# Shaping a nanobody against a helix-turn-helix protein

A loop phenylalanine offers a broad, nonpolar ring beside the helices of the target, a helix-turn-helix domain-containing protein from Bacillales.

Target sequence: MKQSIRAARINIGLTQTEAANNLNINVDTLSKYERNSSKITRDLILKMEHLYFVDANHIFFGDESEFYRIRRMQRDKHNTEREEEECTT

Starting nanobody: EVQLVESGGGVVQPGGSLRLSCAASGFTISDYIMYWYRQAAGIERELIASILTNGITNYVDSVKGRFTISRDNSENTMYLQMNSLRAEDTGLYYCAAINLLGRGGPNPYWGQGTLVTVSS

Computed backbone of the complex, before any changes:
């Protein structure tokens, strides 16, 4: 299951400022990438893998609003399947 | 001049314990993200644990609860306490220190590795 760049940072316990300092980028740049990571460089992705202790294959890259739409759809599908199972038992 | 030297590897029975050390020279480990990697024969090196500059630790699921990464800044040394060892933990264990500040991707300093063999 994929997570957003923001979620990966929060999961490791870093503020945006702490993460930006470790990545040697401005906080505004990190904030921009957390909202939309479609143009993030491969080098920065590799740094984030190391800093956030995460595999890039498990990170969603792109517009964060699109990530939340997809995750909401997956949650709604899961709840519907669970409710159907409870009804049949 | 930068050097990482691992030690503490050896032969141990399943269920046993080992403590690995990673002594650093030429830099101050408290300023770096420190890692342990391991490599079994014929397999790519895998990251197993990290400790951030602020002390946050992370582990892969296969070692979580059994291994503990720590560091002693006064000795400029990082440790890996390995408990409840299993045969699948056998491999060459490397420490690494990673500087993320440079241009380009990560450029870690590596040690030479210390061999851990878990066998009856």
């Amino acid at each position: 299951m994929k997570q957003s760049i923001r979620a990966a940072r929060i999961n490791i316990g870093l503020t945006q400022t702490e993460a930006a300092n470790n990545l040697n980028i401005n906080v505004d740049t990190l904030s921009k990438y957390e909202r939309n990571s479609s143009k993030i460089t491969r080098d920065l992705i590799l740094k984030m893998e190391h800093l956030y202790f995460v595999d890039a294959n498990h990170i969603f890259f792109g517009d964060e609003s699109e990530f939340y739409r997809i995750r909401r759809m997956q949650r709604d599908k899961h709840n519907t399947e669970r409710e159907e199972e409870e009804c049949t038992t | 001049e930068v050097q990482l030297v691992e030690s503490g590897g050896g032969v141990v029975q399943p269920g046993g314990s080992l403590r690995l050390s990673c002594a650093a020279s030429g830099f101050t480990i408290s300023d770096y993200i420190m890692y342990w990697y391991r490599q079994a024969a014929g397999i790519e090196r895998e990251l197993i644990a990290s400790i951030l500059t602020n002390g946050i630790t992370n582990y892969v699921d296969s070692v979580k609860g059994r291994f503990t990464i720590s560091r002693d800044n006064s000795e400029n040394t990082m440790y890996l306490q390995m408990n409840s060892l299993r045969a699948e933990d056998t491999g060459l264990y490397y420490c690494a220190a990673i500087n993320l500040l440079g241009r380009g991707g990560p450029n870690p300093y590596w040690g030479q590795g210390t061999l851990v063999t878990v066998s009856s």

All structures and binding effects here are computed rather than measured, and may be mistaken.

That ring, target Phe53, meets the binder's Leu47, Ser50, Asn58 and Val60. Nearby, the binder's CDR3 loop lies against a target helix bearing Asp43, Leu46, Lys47, His50 and Leu51. Each step edits the parent sequence, meaning the best binder so far.

## Step 1: I56T + L100D

I56T + L100D is predicted to impair binding severely. In the parent, CDR2's Ile56 rests on target Ile12 and Gly13, and CDR3's Leu100 on target Lys47 and Leu51. The variant cannot be placed reliably, but making both side chains polar plausibly costs hydrophobic packing.

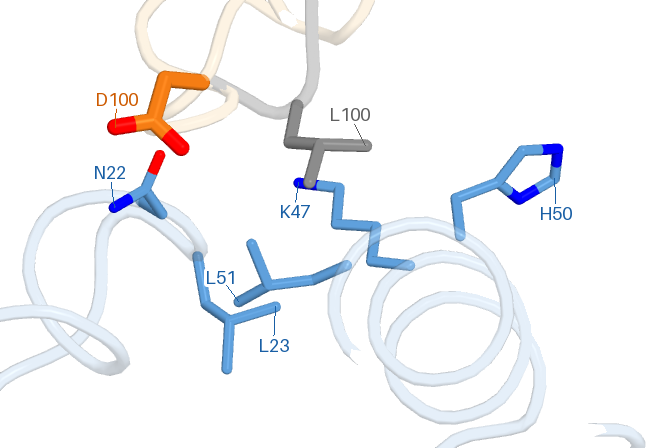
L100D overlaid on the parent's pose, with the old side chain gray, the new one orange and target residues, including Lys47 and Leu51, blue. These views use one predicted model apiece and draw its polar contacts as dashes; the text counts only contacts that most of the models share.

## Step 2: N58Y + P106W

With N58Y + P106W, predicted affinity falls sharply. CDR2's Asn58 originally touches target Ile12 and Phe53, while CDR3's Pro106 fits against target Leu46, Lys47 and His50. Large aromatics may crowd these spots, though their contacts are uncertain.

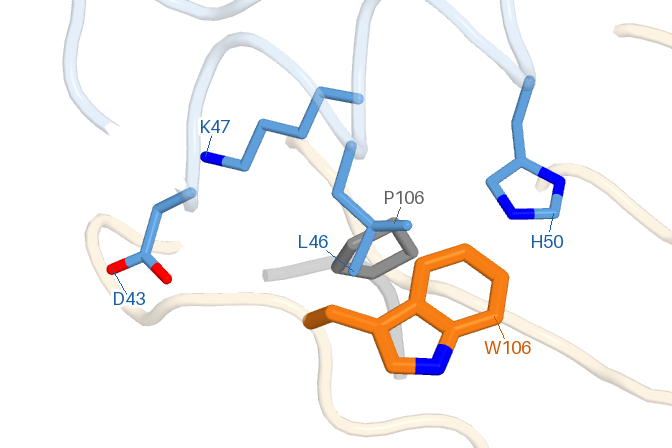
P106W beside target Leu46, Lys47 and His50.

## Step 3: I98Q + G105L

I98Q + G105L greatly lowers predicted affinity. Within the parent's CDR3, Ile98 leans on target His50, and Gly105 grazes target Asp43 and Lys47. No dependable arrangement emerges; lost nonpolar packing or added bulk in the loop could be responsible.

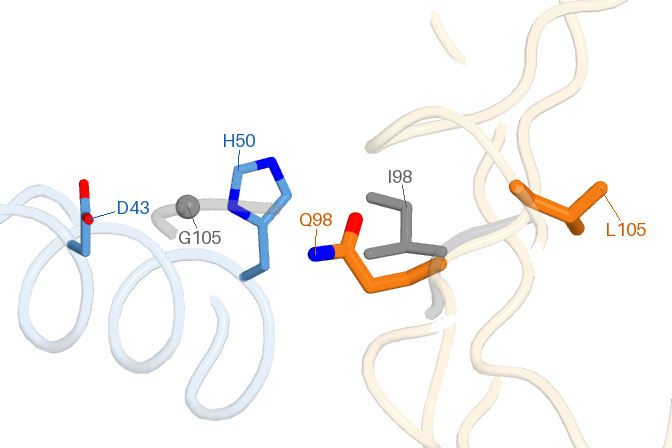
I98Q + G105L on the parent's pose, near target Asp43 and His50.

## Step 4: L101D + G105E

Predicted affinity falls with L101D + G105E. The parent's Leu101 lies against target Asn24 and hydrogen-bonds to it through the binder backbone. The new contacts are unresolved, but the added negative charge may repel target Asp43, close to binder position 105.

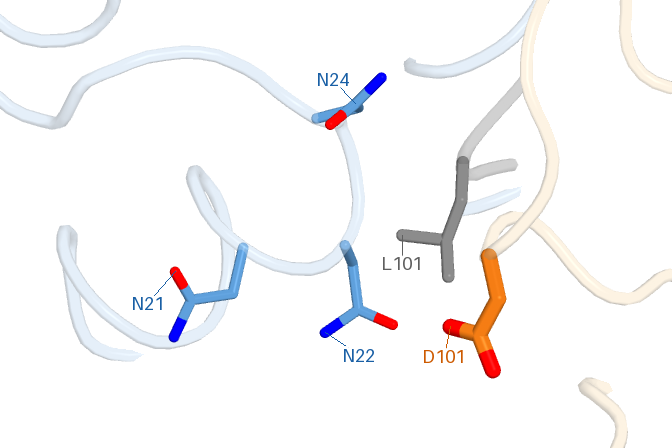
L101D beside target Asn21, Asn22 and Asn24.

## Step 5: I56T + G104N

I56T + G104N is predicted to impair binding. Threonine offers less nonpolar surface to target Ile12 and Gly13, and asparagine replaces a flexible glycine skimming target Asp43 and Lys47. Either could matter, and the model is too uncertain to say which.

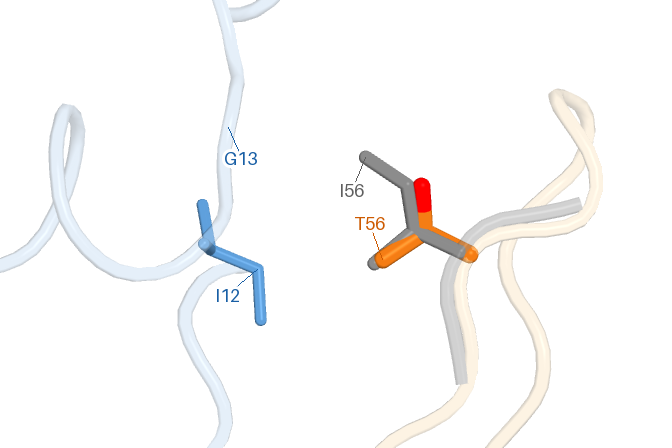
I56T on the parent's pose, near target Ile12 and Gly13.

## Step 6: Y59G + L100V

Y59G + L100V brings a steep fall in predicted affinity, with no trustworthy placement. Valine stays hydrophobic but may be too short to match leucine's reach toward target Lys47 and Leu51. The binder's Tyr59 only brushes target Phe53, yet glycine there could loosen CDR2.

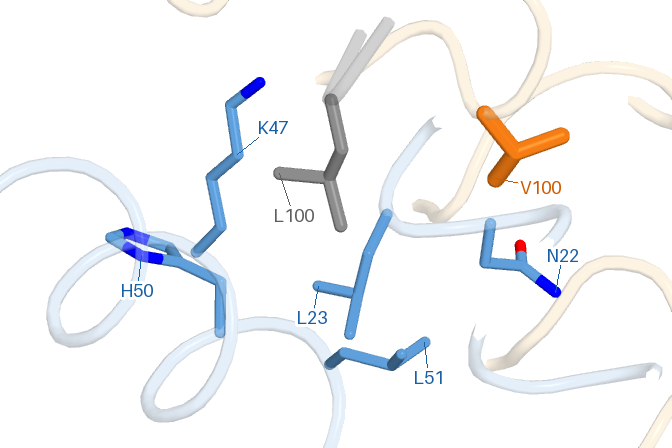
L100V on the parent's pose, near target Lys47 and Leu51.

## Step 7: Y35S + N58L

Y35S + N58L is expected to impair binding greatly. CDR1's Tyr35 presses on target His50 and hydrogen-bonds to its backbone, which serine probably cannot reach. Leucine also removes the binder's amide beside target Phe53. Without a reliable structure, both explanations remain tentative.

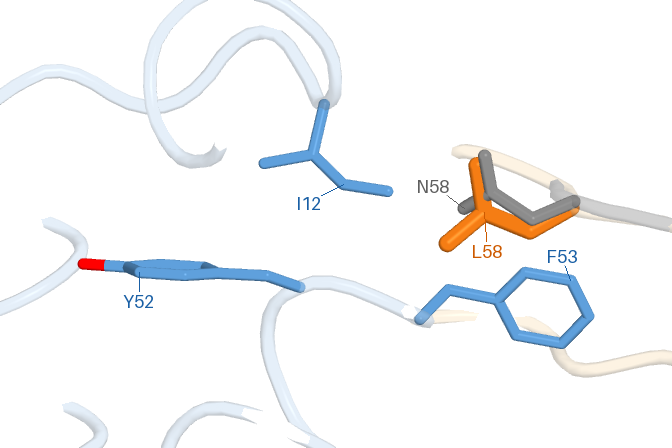
N58L on the parent's pose, near target Ile12 and Phe53.

## Step 8: S50W + L100E

Predicted affinity drops steeply with S50W + L100E. CDR2's small Ser50 sits against target Phe53, where tryptophan may not fit. Glutamate might pair with target Lys47, but would also put charge beside target Leu51. Where either ends up is unclear.

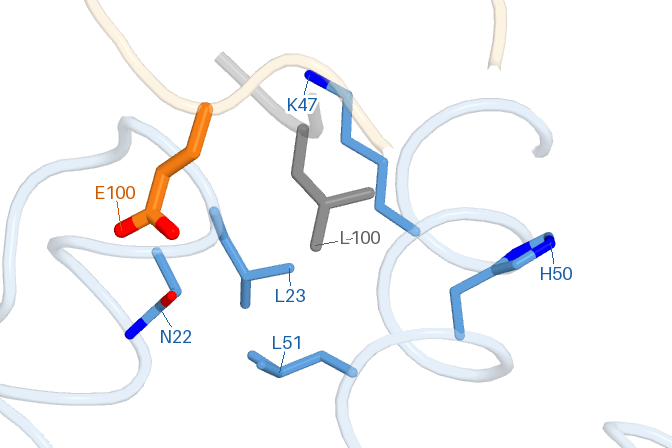
L100E on the parent's pose, near target Lys47 and Leu51.

## Step 9: L100S + G105E

L100S + G105E is predicted to weaken binding substantially. Although the variant's geometry is uncertain, serine likely gives up leucine's packing against target Lys47 and Leu51, and glutamate may be unwelcome near target Asp43.

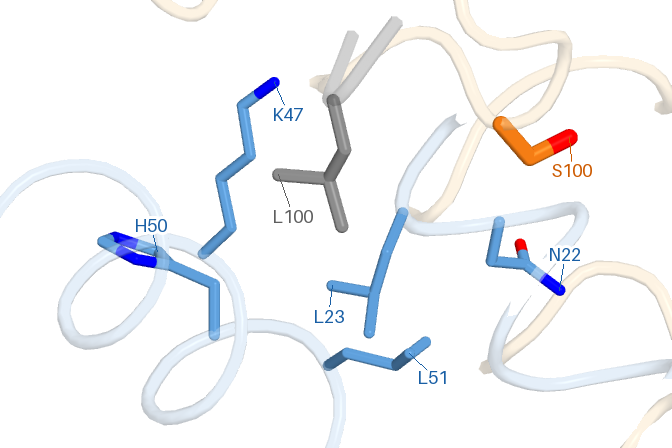
L100S on the parent's pose, near target Lys47 and Leu51.

## Step 10: L101Q + G102Q

L101Q + G102Q leaves predicted affinity about the same and is not kept. The binder's Gln101 still lies against target Asn24, but trades its backbone hydrogen bond there for bonds to the backbone of target Asn21 and Asn22. Its neighbour Gln102 loses glycine's backbone bond to target Lys47. Gains and losses may cancel.

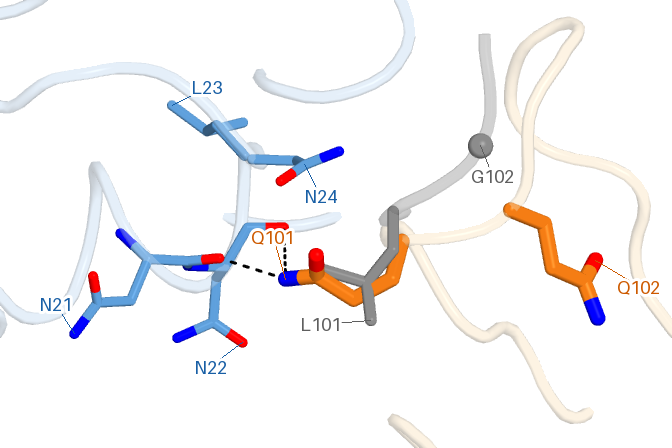
L101Q + G102Q beside target Asn21, Asn22 and Asn24.

## Step 11: N54I + L100D

With N54I + L100D, predicted affinity falls. CDR2's Asn54 scarcely reaches target Leu14 and Glu18, while aspartate again removes the leucine facing target Leu51. The loss is smaller than in step 1, suggesting that the accompanying edit matters, though no firm structure shows how.

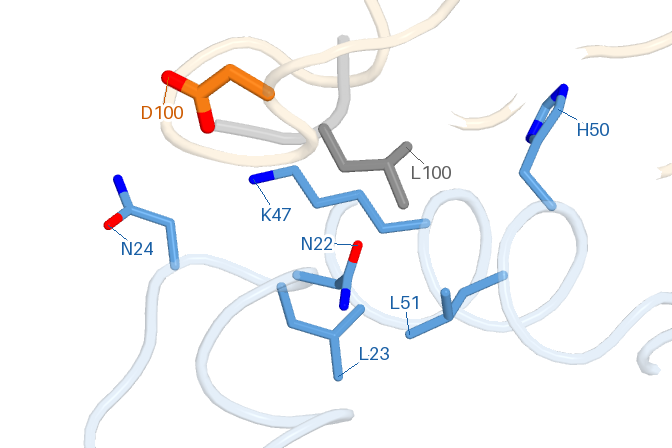
L100D beside target Lys47, His50 and Leu51.

## Step 12: Y35V + N58Q

Y35V + N58Q is predicted to impair binding heavily. Valine cannot supply tyrosine's hydrogen bond to target His50, and glutamine's extra length may disturb the fit at target Ile12 and Phe53. The new contacts cannot be assigned. The parent sequence is still the starting nanobody.

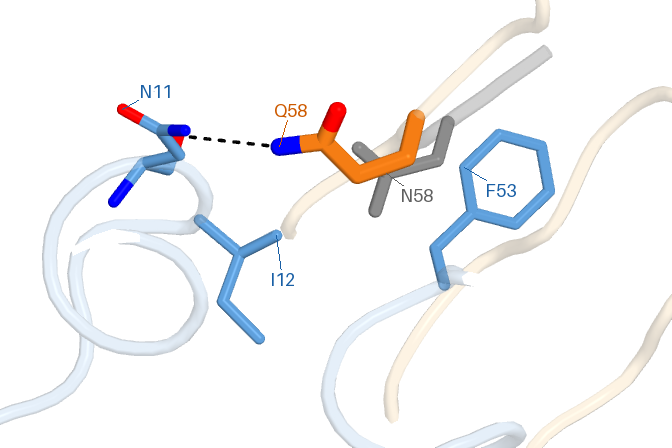
N58Q beside target Asn11, Ile12 and Phe53.

## Step 13: Y35L + G102Y

Y35L + G102Y is predicted to improve binding and becomes the parent sequence. The binder's Leu35 only grazes target His50, Tyr102 keeps the backbone bond to target Lys47, and Asn58 loses contact with target Ile12. These contacts do not explain the gain. Tyr35's hydrogen bond is evidently dispensable here, which casts more suspicion on the Asn58 edits in steps 7 and 12.

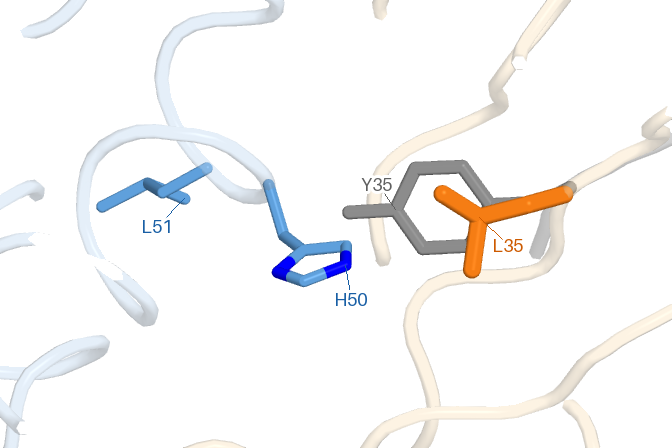
Y35L beside target His50 and Leu51.

## Step 14: L101G + Y102G

Predicted affinity rises with L101G + Y102G, and both edits are carried forward, restoring the original Gly102. Binder positions 101 and 102 keep their backbone hydrogen bonds to target Asn24 and Lys47, respectively. Such bonds need no binder side chain, and glycine may let the loop settle more comfortably.

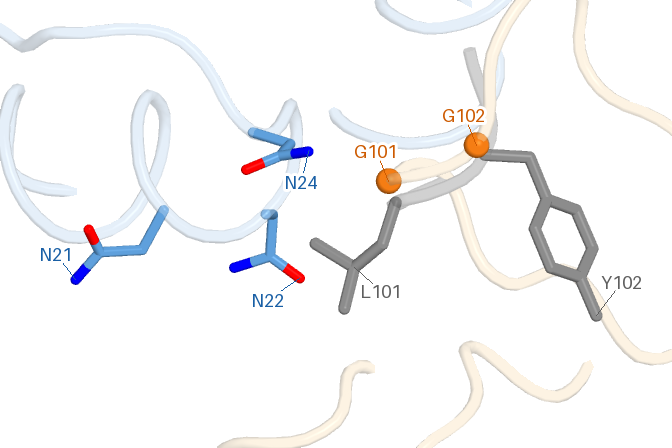
L101G + Y102G beside target Asn21, Asn22 and Asn24.

## Step 15: L52M + G104K

L52M + G104K sends predicted affinity far lower and is dropped. In the parent, CDR2's Leu52 nestles against target Leu14 and Leu51, and the backbone of CDR3's Gly104 now bonds to target Lys47. The variant finds no convincing placement; methionine may fit less snugly, or the added lysine may repel Lys47.

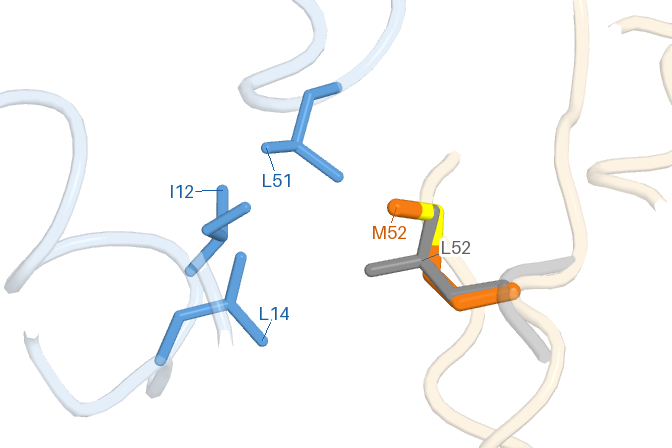
L52M on the parent's pose, near target Leu14 and Leu51.

## Step 16: I29F + G105P

I29F + G105P is predicted to improve binding, and both edits are kept. CDR1's position 29 has no lasting target contact before or after. Proline, lacking a backbone NH, replaces glycine's hydrogen bond to target Asp43 with packing. Elsewhere in the binder, Leu100 gains contact with target His50, Gly101 gains a backbone-to-backbone bond with target Asn22, and Tyr37 loses a hydrogen bond to target His50. Proline may steady a useful loop shape, but its effect cannot be separated from that of Phe29.

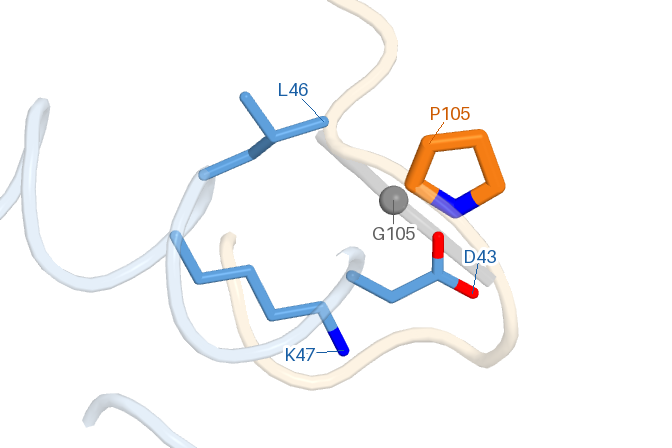
G105P beside target Asp43, Leu46 and Lys47.

## What this target wants

The best design comes from step 16 and carries I29F + Y35L + L101G + G105P. Its predicted binding is far better than the starting nanobody's, with moderate confidence in the modelled interface.

Final nanobody: EVQLVESGGGVVQPGGSLRLSCAASGFTFSDYIMLWYRQAAGIERELIASILTNGITNYVDSVKGRFTISRDNSENTMYLQMNSLRAEDTGLYYCAAINLGGRGPPNPYWGQGTLVTVSS

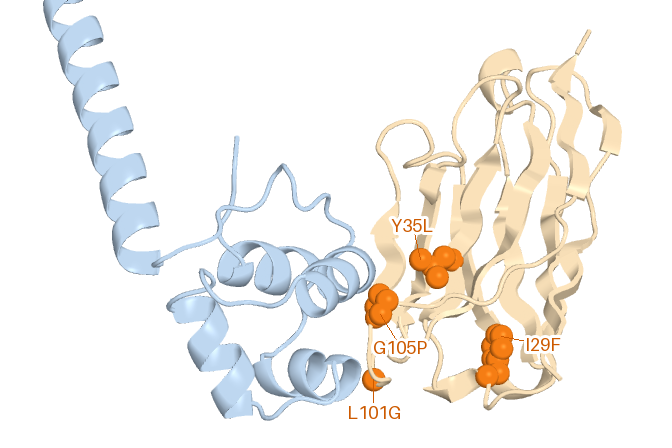
The final complex, with the target pale blue, the binder pale orange and side chains that differ from the start as orange spheres.

The predictions favor nonpolar packing on the target helix. The binder's Leu100 meets target Leu23, Lys47, His50 and Leu51, supported by binder Ile98 and Pro106. In CDR2, hydrophobic Leu52 and Ile56 cover target Leu14, while compact Ser50 and Asn58 join framework Leu47 and Val60 around target Phe53.

CDR3 supplies hydrogen bonds through its backbone, reaching target Asn22, Asn24 and Lys47. The favored combination has glycine at binder positions 101, 102 and 104, proline at 105, leucine at 35 and phenylalanine at 29.

Because the edits came in pairs, advice on single positions is inferred. The predictions argue against shortening the binder's Leu100 or making it polar, enlarging its Ser50, Asn58 or Pro106, and adding charge to CDR3 near target Asp43 and Lys47.